The target is a CopC domain-containing protein from an Actinomycetes bacterium.

Target sequence: MVNKKVLTAALVVLLSLGGLPAQSHSQLVDASPRPNTTLTTSPRQVLLTFNEELIDLGGKSNVITVTNARNQRVAVGQTVVASNQLSASFSRNLAVGRYTVWWRAVSADGHPISGKYRFSITKRR

Starting nanobody, numbered sequentially along the chain: QVQLVESGGGLVQAGGSLRLSCAASGATSNLYLWTWFRQAPGKEREFVAAVNLKEGTTTYLPSVKGRFTISRDNAKNTVYLQMSSLKPEDTAVYYCGGNDNYDEDLPVNVRYWGQGTQVTVSS

Backbone model:
Amino acid sequence: MVNKKVLTAALVVLLSLGGLPAQSHSQLVDASPRPNTTLTTSPRQVLLTFNEELIDLGGKSNVITVTNARNQRVAVGQTVVASNQLSASFSRNLAVGRYTVWWRAVSADGHPISGKYRFSITKRR
Amino acid sequence: QVQLVESGGGLVQAGGSLRLSCAASGATSNLYLWTWFRQAPGKEREFVAAVNLKEGTTTYLPSVKGRFTISRDNAKNTVYLQMSSLKPEDTAVYYCGGNDNYDEDLPVNVRYWGQGTQVTVSS
């Protein structure tokens, strides 16, 4: 299939008799921890919410990975897909510091998307 | 380089059964991902079923689970979709998709698509 979000809208205005000129892809619409937030407690999981249903094409289709400020992987459990959400649990409490969440998801129409964001943990008070 | 060719579509009454086939040819590559998607007129393409041989998993769209079965014949480089208890809302063009380029650091996607086969379920 030609890439482009399946049928170039301009090209296929003439072809749109049977199809849409553009298709929706999953977009991240919520995240916990939130991007650029500073927490005073260790989060129990990363939970990502998308605007569309996700599909599981196997364990490598949807992934959450977390790294600390030294680019060392933080232990997270298996990524779980449920409807329009991805989640992964932290195995241990996180230390004070900055973290990067990396994620991949596959939308219900088979298109992959990915992104990253950061959050921080600091001492109380 | 890999070509996927679907067959087995047709017209069937509600409650009936069909078996779709998807044969891979044109290369010696081993697909690790075999998928079925469908697209009804005026709707976006939607996932139906997949088998991922690197992960050993089989996944179904919830509305077809229990009615549809994906299976593979290793010797024939072919995947099947056995459809039973068909409903008018199953009417669509069914597409086979696959991927032979396993890489745990890249998003999983469908790399090769077939041309599709029409399934029409009359009430």

All structures and outcomes here are computed predictions, and none has been tested in the lab.

What happens with isoleucine in place of Leu106 and alanine in place of Pro107, both in the binder's CDR3 loop? The pair is predicted to be harmful. In the starting design, Pro107 rests against the target's Arg104, while Leu106 only grazes the target's Lys60. The model cannot place the mutant with confidence, so there are no new contacts to compare. Losing proline's rigid ring may loosen the loop, but either substitution could be responsible. The starting design remains the incumbent, the best design so far.

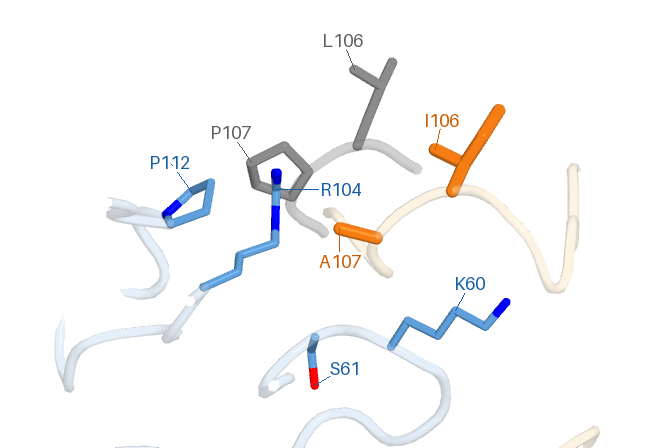
Ala107 and Ile106 with the target's Lys60, Ser61, Arg104 and Pro112; old side chains are gray, new ones orange and target residues blue. Each close-up shows one of several predicted models, with close polar atoms joined by dashes; a bond that most other predictions lack is treated as absent in the text.

How does the binder fare with just leucine in place of Pro107? It is less likely to bind, by the model. Proline's contact with the target's Arg104 gives way to an uncertain pose. Leucine offers more hydrophobic surface but leaves the backbone freer, so extra greasy bulk is apparently not enough here. Proline stays.

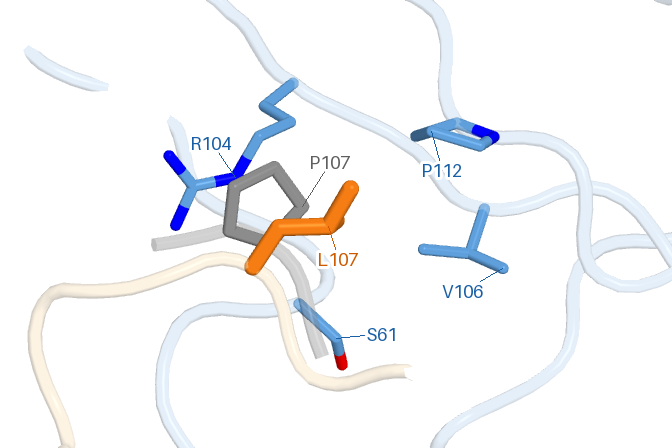
Leucine in place of Pro107, with the target's Ser61, Arg104, Val106 and Pro112.

What about lysine in place of Tyr102, earlier in CDR3? This mutant is inferior by the score and is dropped. Tyr102 has no consistent contact with the target, and the lysine version has no reliable pose. The contacts do not explain the result, though the aromatic ring might help support the loop.

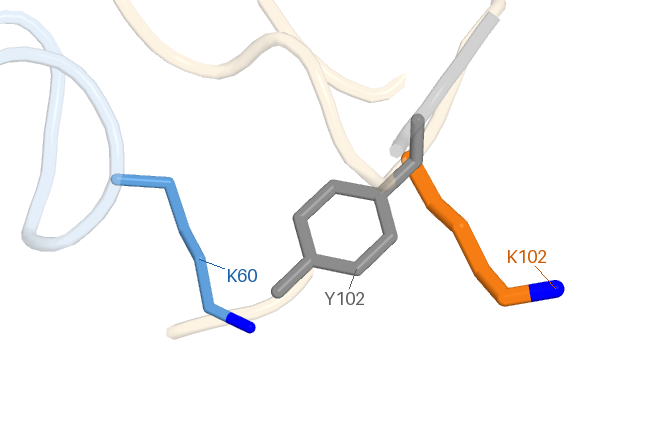
Lysine in place of Tyr102, laid onto the earlier design's pose, with the target's Lys60.

Does it help to combine phenylalanine in place of Leu33, in CDR1, with histidine in place of Pro107? The combination is predicted to be harmful. It alters the binder's packing against both Leu57, in a target loop, and Arg104, in a target strand. No trustworthy complex emerges, and this mutant alone cannot tell us which new ring is the trouble. The incumbent stands.

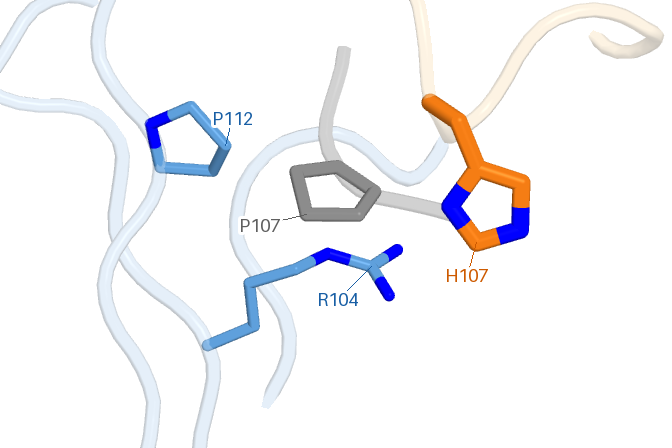
Histidine in place of Pro107, with the target's Arg104 and Pro112.

And phenylalanine in place of Leu33 by itself? By the model, that mutant is also less likely to bind. The binder's Leu33 nestles against the target's Leu57, a typical pairing of aliphatic side chains, and with phenylalanine the pose becomes uncertain. Both residues are hydrophobic, so the likely issue is shape: a broad, flat ring may not fit where leucine does. Leucine is kept.

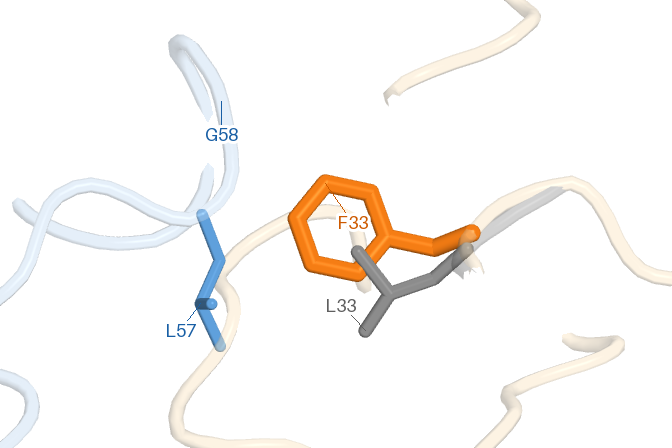
Phenylalanine in place of Leu33, laid onto the earlier design's pose, with the target's Leu57 and Gly58.

What comes of isoleucine in place of Leu33 together with glycine in place of Asp105, in CDR3? The score rates the mutant inferior, and the model finds no dependable way to dock it. Isoleucine branches closer to the backbone than leucine, which could spoil the fit against the target's Leu57. Asp105 has no lasting target contact, but glycine could make its loop floppier. The two effects cannot be separated, and neither substitution is kept.

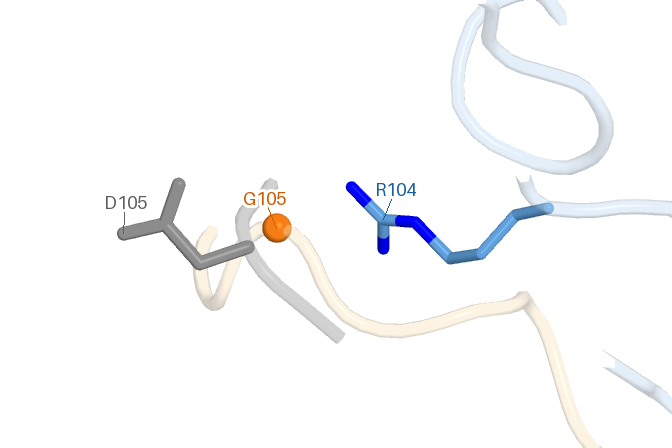
Glycine in place of Asp105, laid onto the earlier design's pose, with the target's Arg104.

How does phenylalanine in place of the binder's Asn109, in CDR3, turn out? It is predicted to be harmful. Asn109 makes no steady contact with the target in the starting design, yet replacing it leaves the complex without a convincing pose. Perhaps the position suits a small polar side chain, though the contacts here do not show why. The incumbent is unchanged.

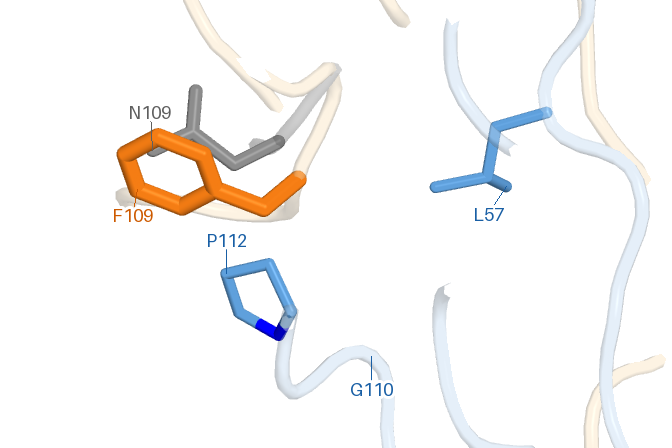
Phenylalanine in place of Asn109, with the target's Leu57, Gly110 and Pro112.

What if alanine goes in place of Asn109, alongside phenylalanine in place of Leu33? This mutant is less likely to bind, by the model, and is set aside. Its pose is too uncertain to show what becomes of the packing between binder position 33 and the target's Leu57. Since Phe33 is unfavorable on its own, we learn little about the alanine.

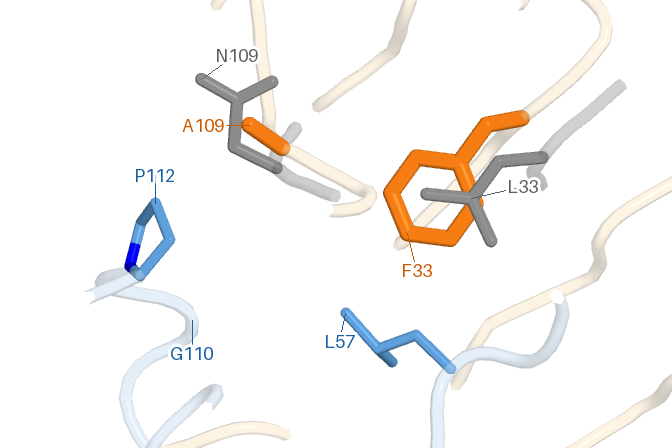
Ala109 and Phe33 in the binder, with the target's Leu57, Gly110 and Pro112.

What is the effect of tyrosine in place of both Glu55, in CDR2, and Asp105? The double mutant is inferior by the score. The binder's Glu55 lies against the target's Gly58 and Gly59, while Asp105 has no regular partner on the target. Exchanging both acids for large rings gives no reliable placement. Crowding at the glycines is one possibility, but neither tyrosine is tested alone. The starting design carries on.

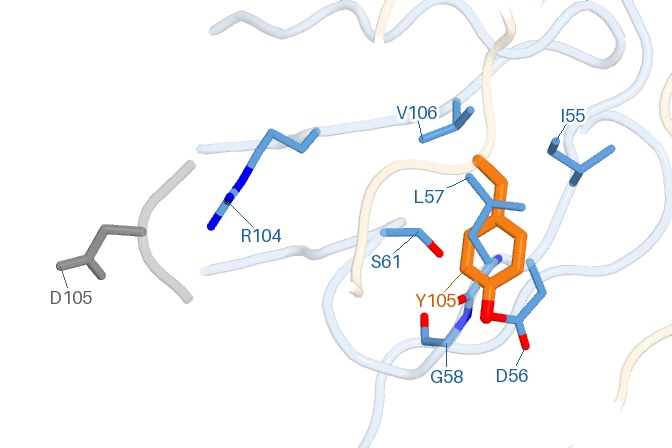
Tyrosine in place of Asp105, laid onto the earlier design's pose, with the target's Ile55 to Gly58, Ser61, Arg104 and Val106.

What does aspartate in place of Asn99, at the start of CDR3, do? It is predicted to be very helpful, and the mutant becomes the incumbent. Neither the asparagine nor the aspartate holds a steady contact with the target. The change appears farther along the loop, where the binder's Asn109 now forms a hydrogen bond with the target's Arg104. A reasonable inference is that the new negative charge, on a side chain of almost the same shape, settles CDR3 into an arrangement that suits the target.

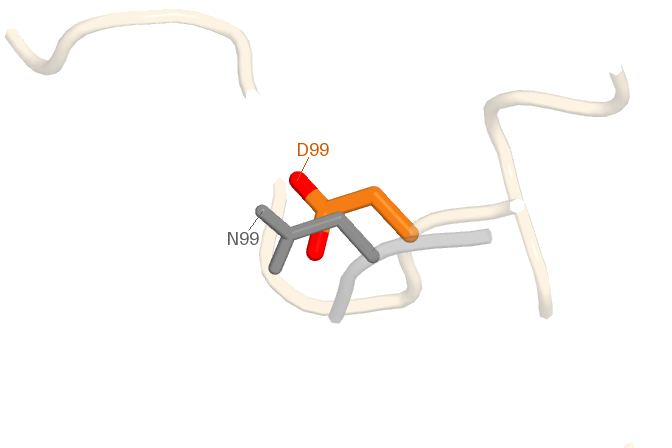
Aspartate in place of Asn99, with no target residue close enough to be drawn.

With Asp99 on board, how does alanine in place of Glu55 fare? It is superior by the score, and Ala55 is carried forward. Glutamate lies across the target's Gly58 and Gly59, whereas alanine touches only Gly58. Glycines offer no side chain to balance a charge, so a small neutral group may sit there more comfortably. The gain comes even though the binder's framework Glu44 is now close to the target's Asp109, a meeting of like charges.

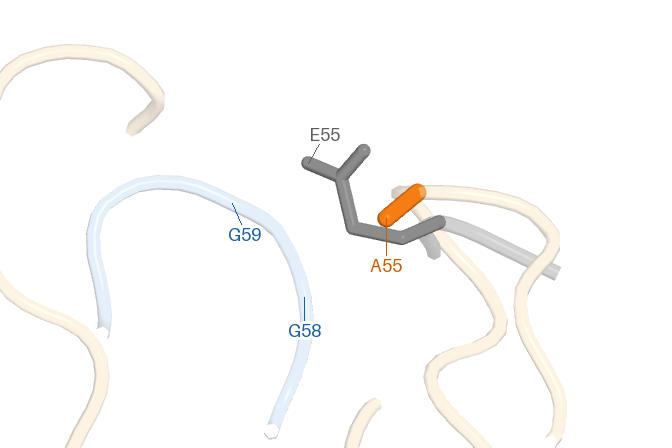
Alanine in place of Glu55, with the target's Gly58 and Gly59.

What about arginine in place of the binder's Asn109? The model makes this mutant less likely to bind than the incumbent. The hydrogen bond to the target's Arg104 disappears, and the new arginine merely brushes the target's Pro112. A backbone hydrogen bond appears between the binder's Glu104 and the target's Lys60, but evidently does not compensate. A long, positive side chain is probably a poor neighbor for Arg104, and asparagine stays.

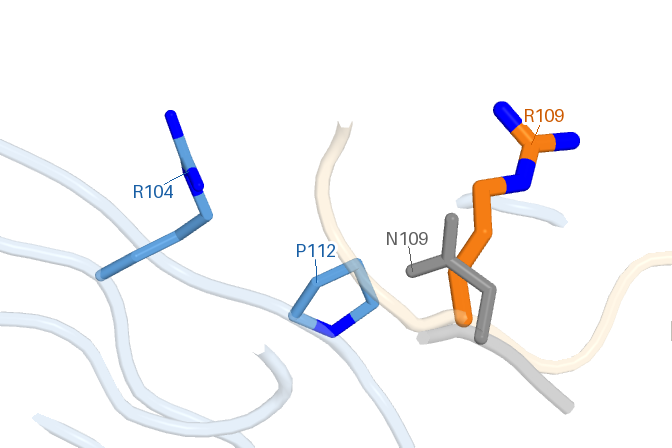
Arginine in place of Asn109, with the target's Arg104 and Pro112.

How do isoleucine in place of Leu33 and aspartate in place of Thr59, in CDR2, work together? They are predicted to be very harmful. In the incumbent, Leu33 meets the target's Leu57, and Thr59 forms a hydrogen bond with the backbone of the target's Asp56. The mutant has no credible pose. An acid beside Asp56 could be repelled, but isoleucine also featured in an earlier unfavorable pair, so the blame cannot be assigned. Both are discarded.

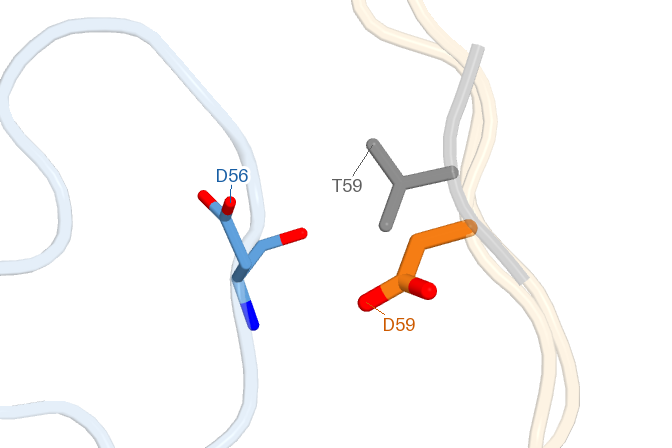
Aspartate in place of Thr59, with the target's Asp56.

What happens with aspartate in place of the binder's Asn109? This is predicted to be harmless, with no real gain either. The hydrogen bond to the target's Arg104 becomes a salt bridge. That may sound like an upgrade, but charged groups pay a price for giving up surrounding water, which could cancel the attraction. Either small polar side chain seems to serve, and the incumbent keeps asparagine.

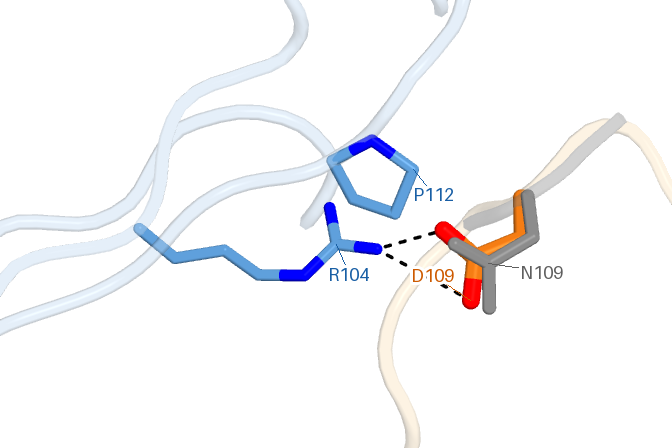
Aspartate in place of Asn109, with the target's Arg104 and Pro112.

Do threonine in place of Ala50 and serine in place of Thr59, both in CDR2, change anything? By the score, the mutant is about level with the incumbent. Thr50 packs against the target's Leu57, which alanine hardly reaches, while Ser59 loses the backbone hydrogen bond and only skims the target's Asp56. The binder's Glu44 is also no longer close to the target's Asp109. Gains and losses may cancel, or each may be small. Neither substitution is adopted.

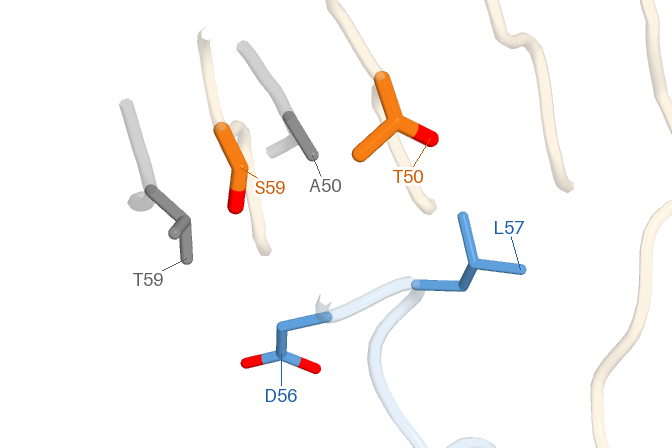
Thr50 and Ser59 in the binder, with the target's Asp56 and Leu57.

What if glutamate returns in place of Ala55, along with aspartate in place of Asn109? The result is inferior by the score. Glu55 again covers the target's Gly58 and Gly59, and the binder's Asp109 forms its salt bridge with Arg104. The binder's Glu44 loses its like-charged neighbor, but its Val108 also loses a backbone-to-backbone hydrogen bond with the target's Lys60. Since aspartate alone makes little difference and alanine has already outdone glutamate at position 55, Glu55 is the likelier cause. The incumbent holds.

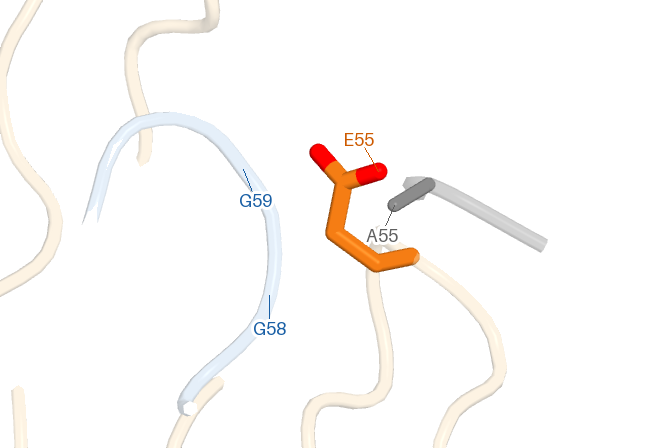
Glutamate in place of Ala55, with the target's Gly58 and Gly59.

How about arginine in place of Thr59? The mutant is about as likely to bind as the incumbent, by the model. Threonine's hydrogen bond to the backbone of the target's Asp56 is exchanged for a salt bridge with its side chain, and the binder's Glu44 is no longer near the target's Asp109. The charges look better matched, but pinning down a long, flexible arginine may cost as much as it earns. Threonine is retained.

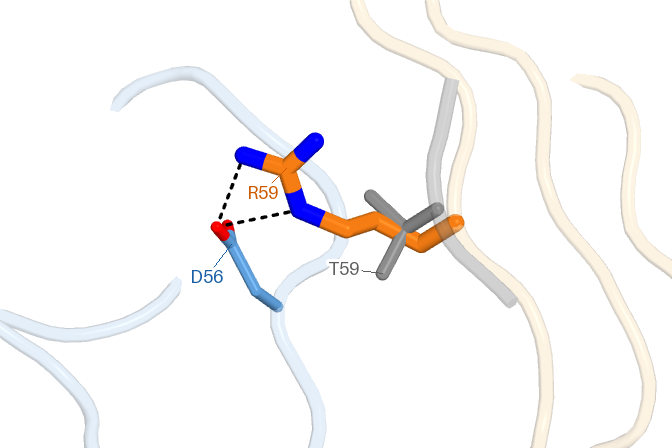
Arginine in place of Thr59, with the target's Asp56.

What comes of tyrosine in place of Pro107 with isoleucine in place of Val110, both in CDR3? The pair is predicted to be helpful, and the mutant takes over as the incumbent. Where proline meets only the target's Arg104, tyrosine also reaches Lys60 and Val63; its ring is well suited to lying along the hydrocarbon stems of lysine and arginine. Ile110, a carbon larger than valine, turns a glancing contact with the target's Leu57 into real packing. The binder's Glu44 also ends up clear of the target's Asp109. Neither substitution is tested alone, so the credit belongs to the pair.

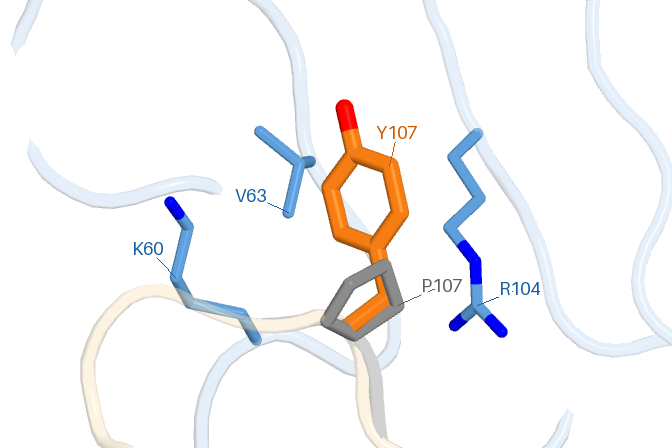
Tyrosine in place of Pro107, with the target's Lys60, Val63 and Arg104.

That mutant is the best design overall, carrying Ala55, Asp99, Tyr107 and Ile110. It is far superior to the starting design by the score, although its predicted interface is only moderately confident.

Final sequence: QVQLVESGGGLVQAGGSLRLSCAASGATSNLYLWTWFRQAPGKEREFVAAVNLKAGTTTYLPSVKGRFTISRDNAKNTVYLQMSSLKPEDTAVYYCGGDDNYDEDLYVNIRYWGQGTQVTVSS

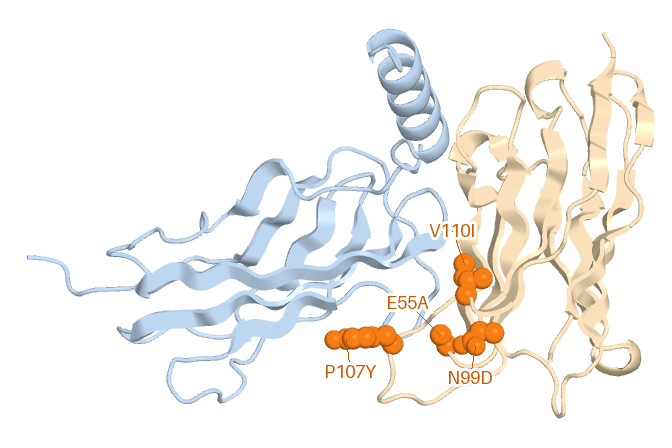
The final complex, with the target pale blue, the binder pale orange and the side chains that differ from the start as orange spheres.

So what does this target want? The predictions favor a binder that gathers around the target's loop from Ile55 to Ser61. The target's Leu57 is the focus, met by the binder's aliphatic Leu33, Val108 and Ile110, with Asn52 hydrogen-bonding to its backbone. Beside it, the target's Gly58 suits a small neutral residue such as the binder's Ala55, and the target's Asp56 accepts threonine or arginine at binder position 59. The framework contributes too, though it is never varied here: the binder's Phe37 and Phe47 cover the target's Ile55, and its Arg45 bonds to the backbone of the target's Asp109.

At the target's Arg104, the predictions favor asparagine or aspartate at binder position 109, with Tyr107, tested only alongside Ile110, spreading over Lys60, Val63 and Arg104. Behind these contacts they favor aspartate at binder position 99, the largest predicted gain despite having no steady hold on the target.

They disfavor phenylalanine at binder position 33, glutamate at 55, and phenylalanine or arginine at 109, as well as lysine at 102 and leucine at 107 in the starting design. Aspartate at 59 and isoleucine at 33 are suspect, though neither is tested alone. New salt bridges bring no predicted gain by themselves, so the model's preference seems to be for close packing and a well-arranged CDR3.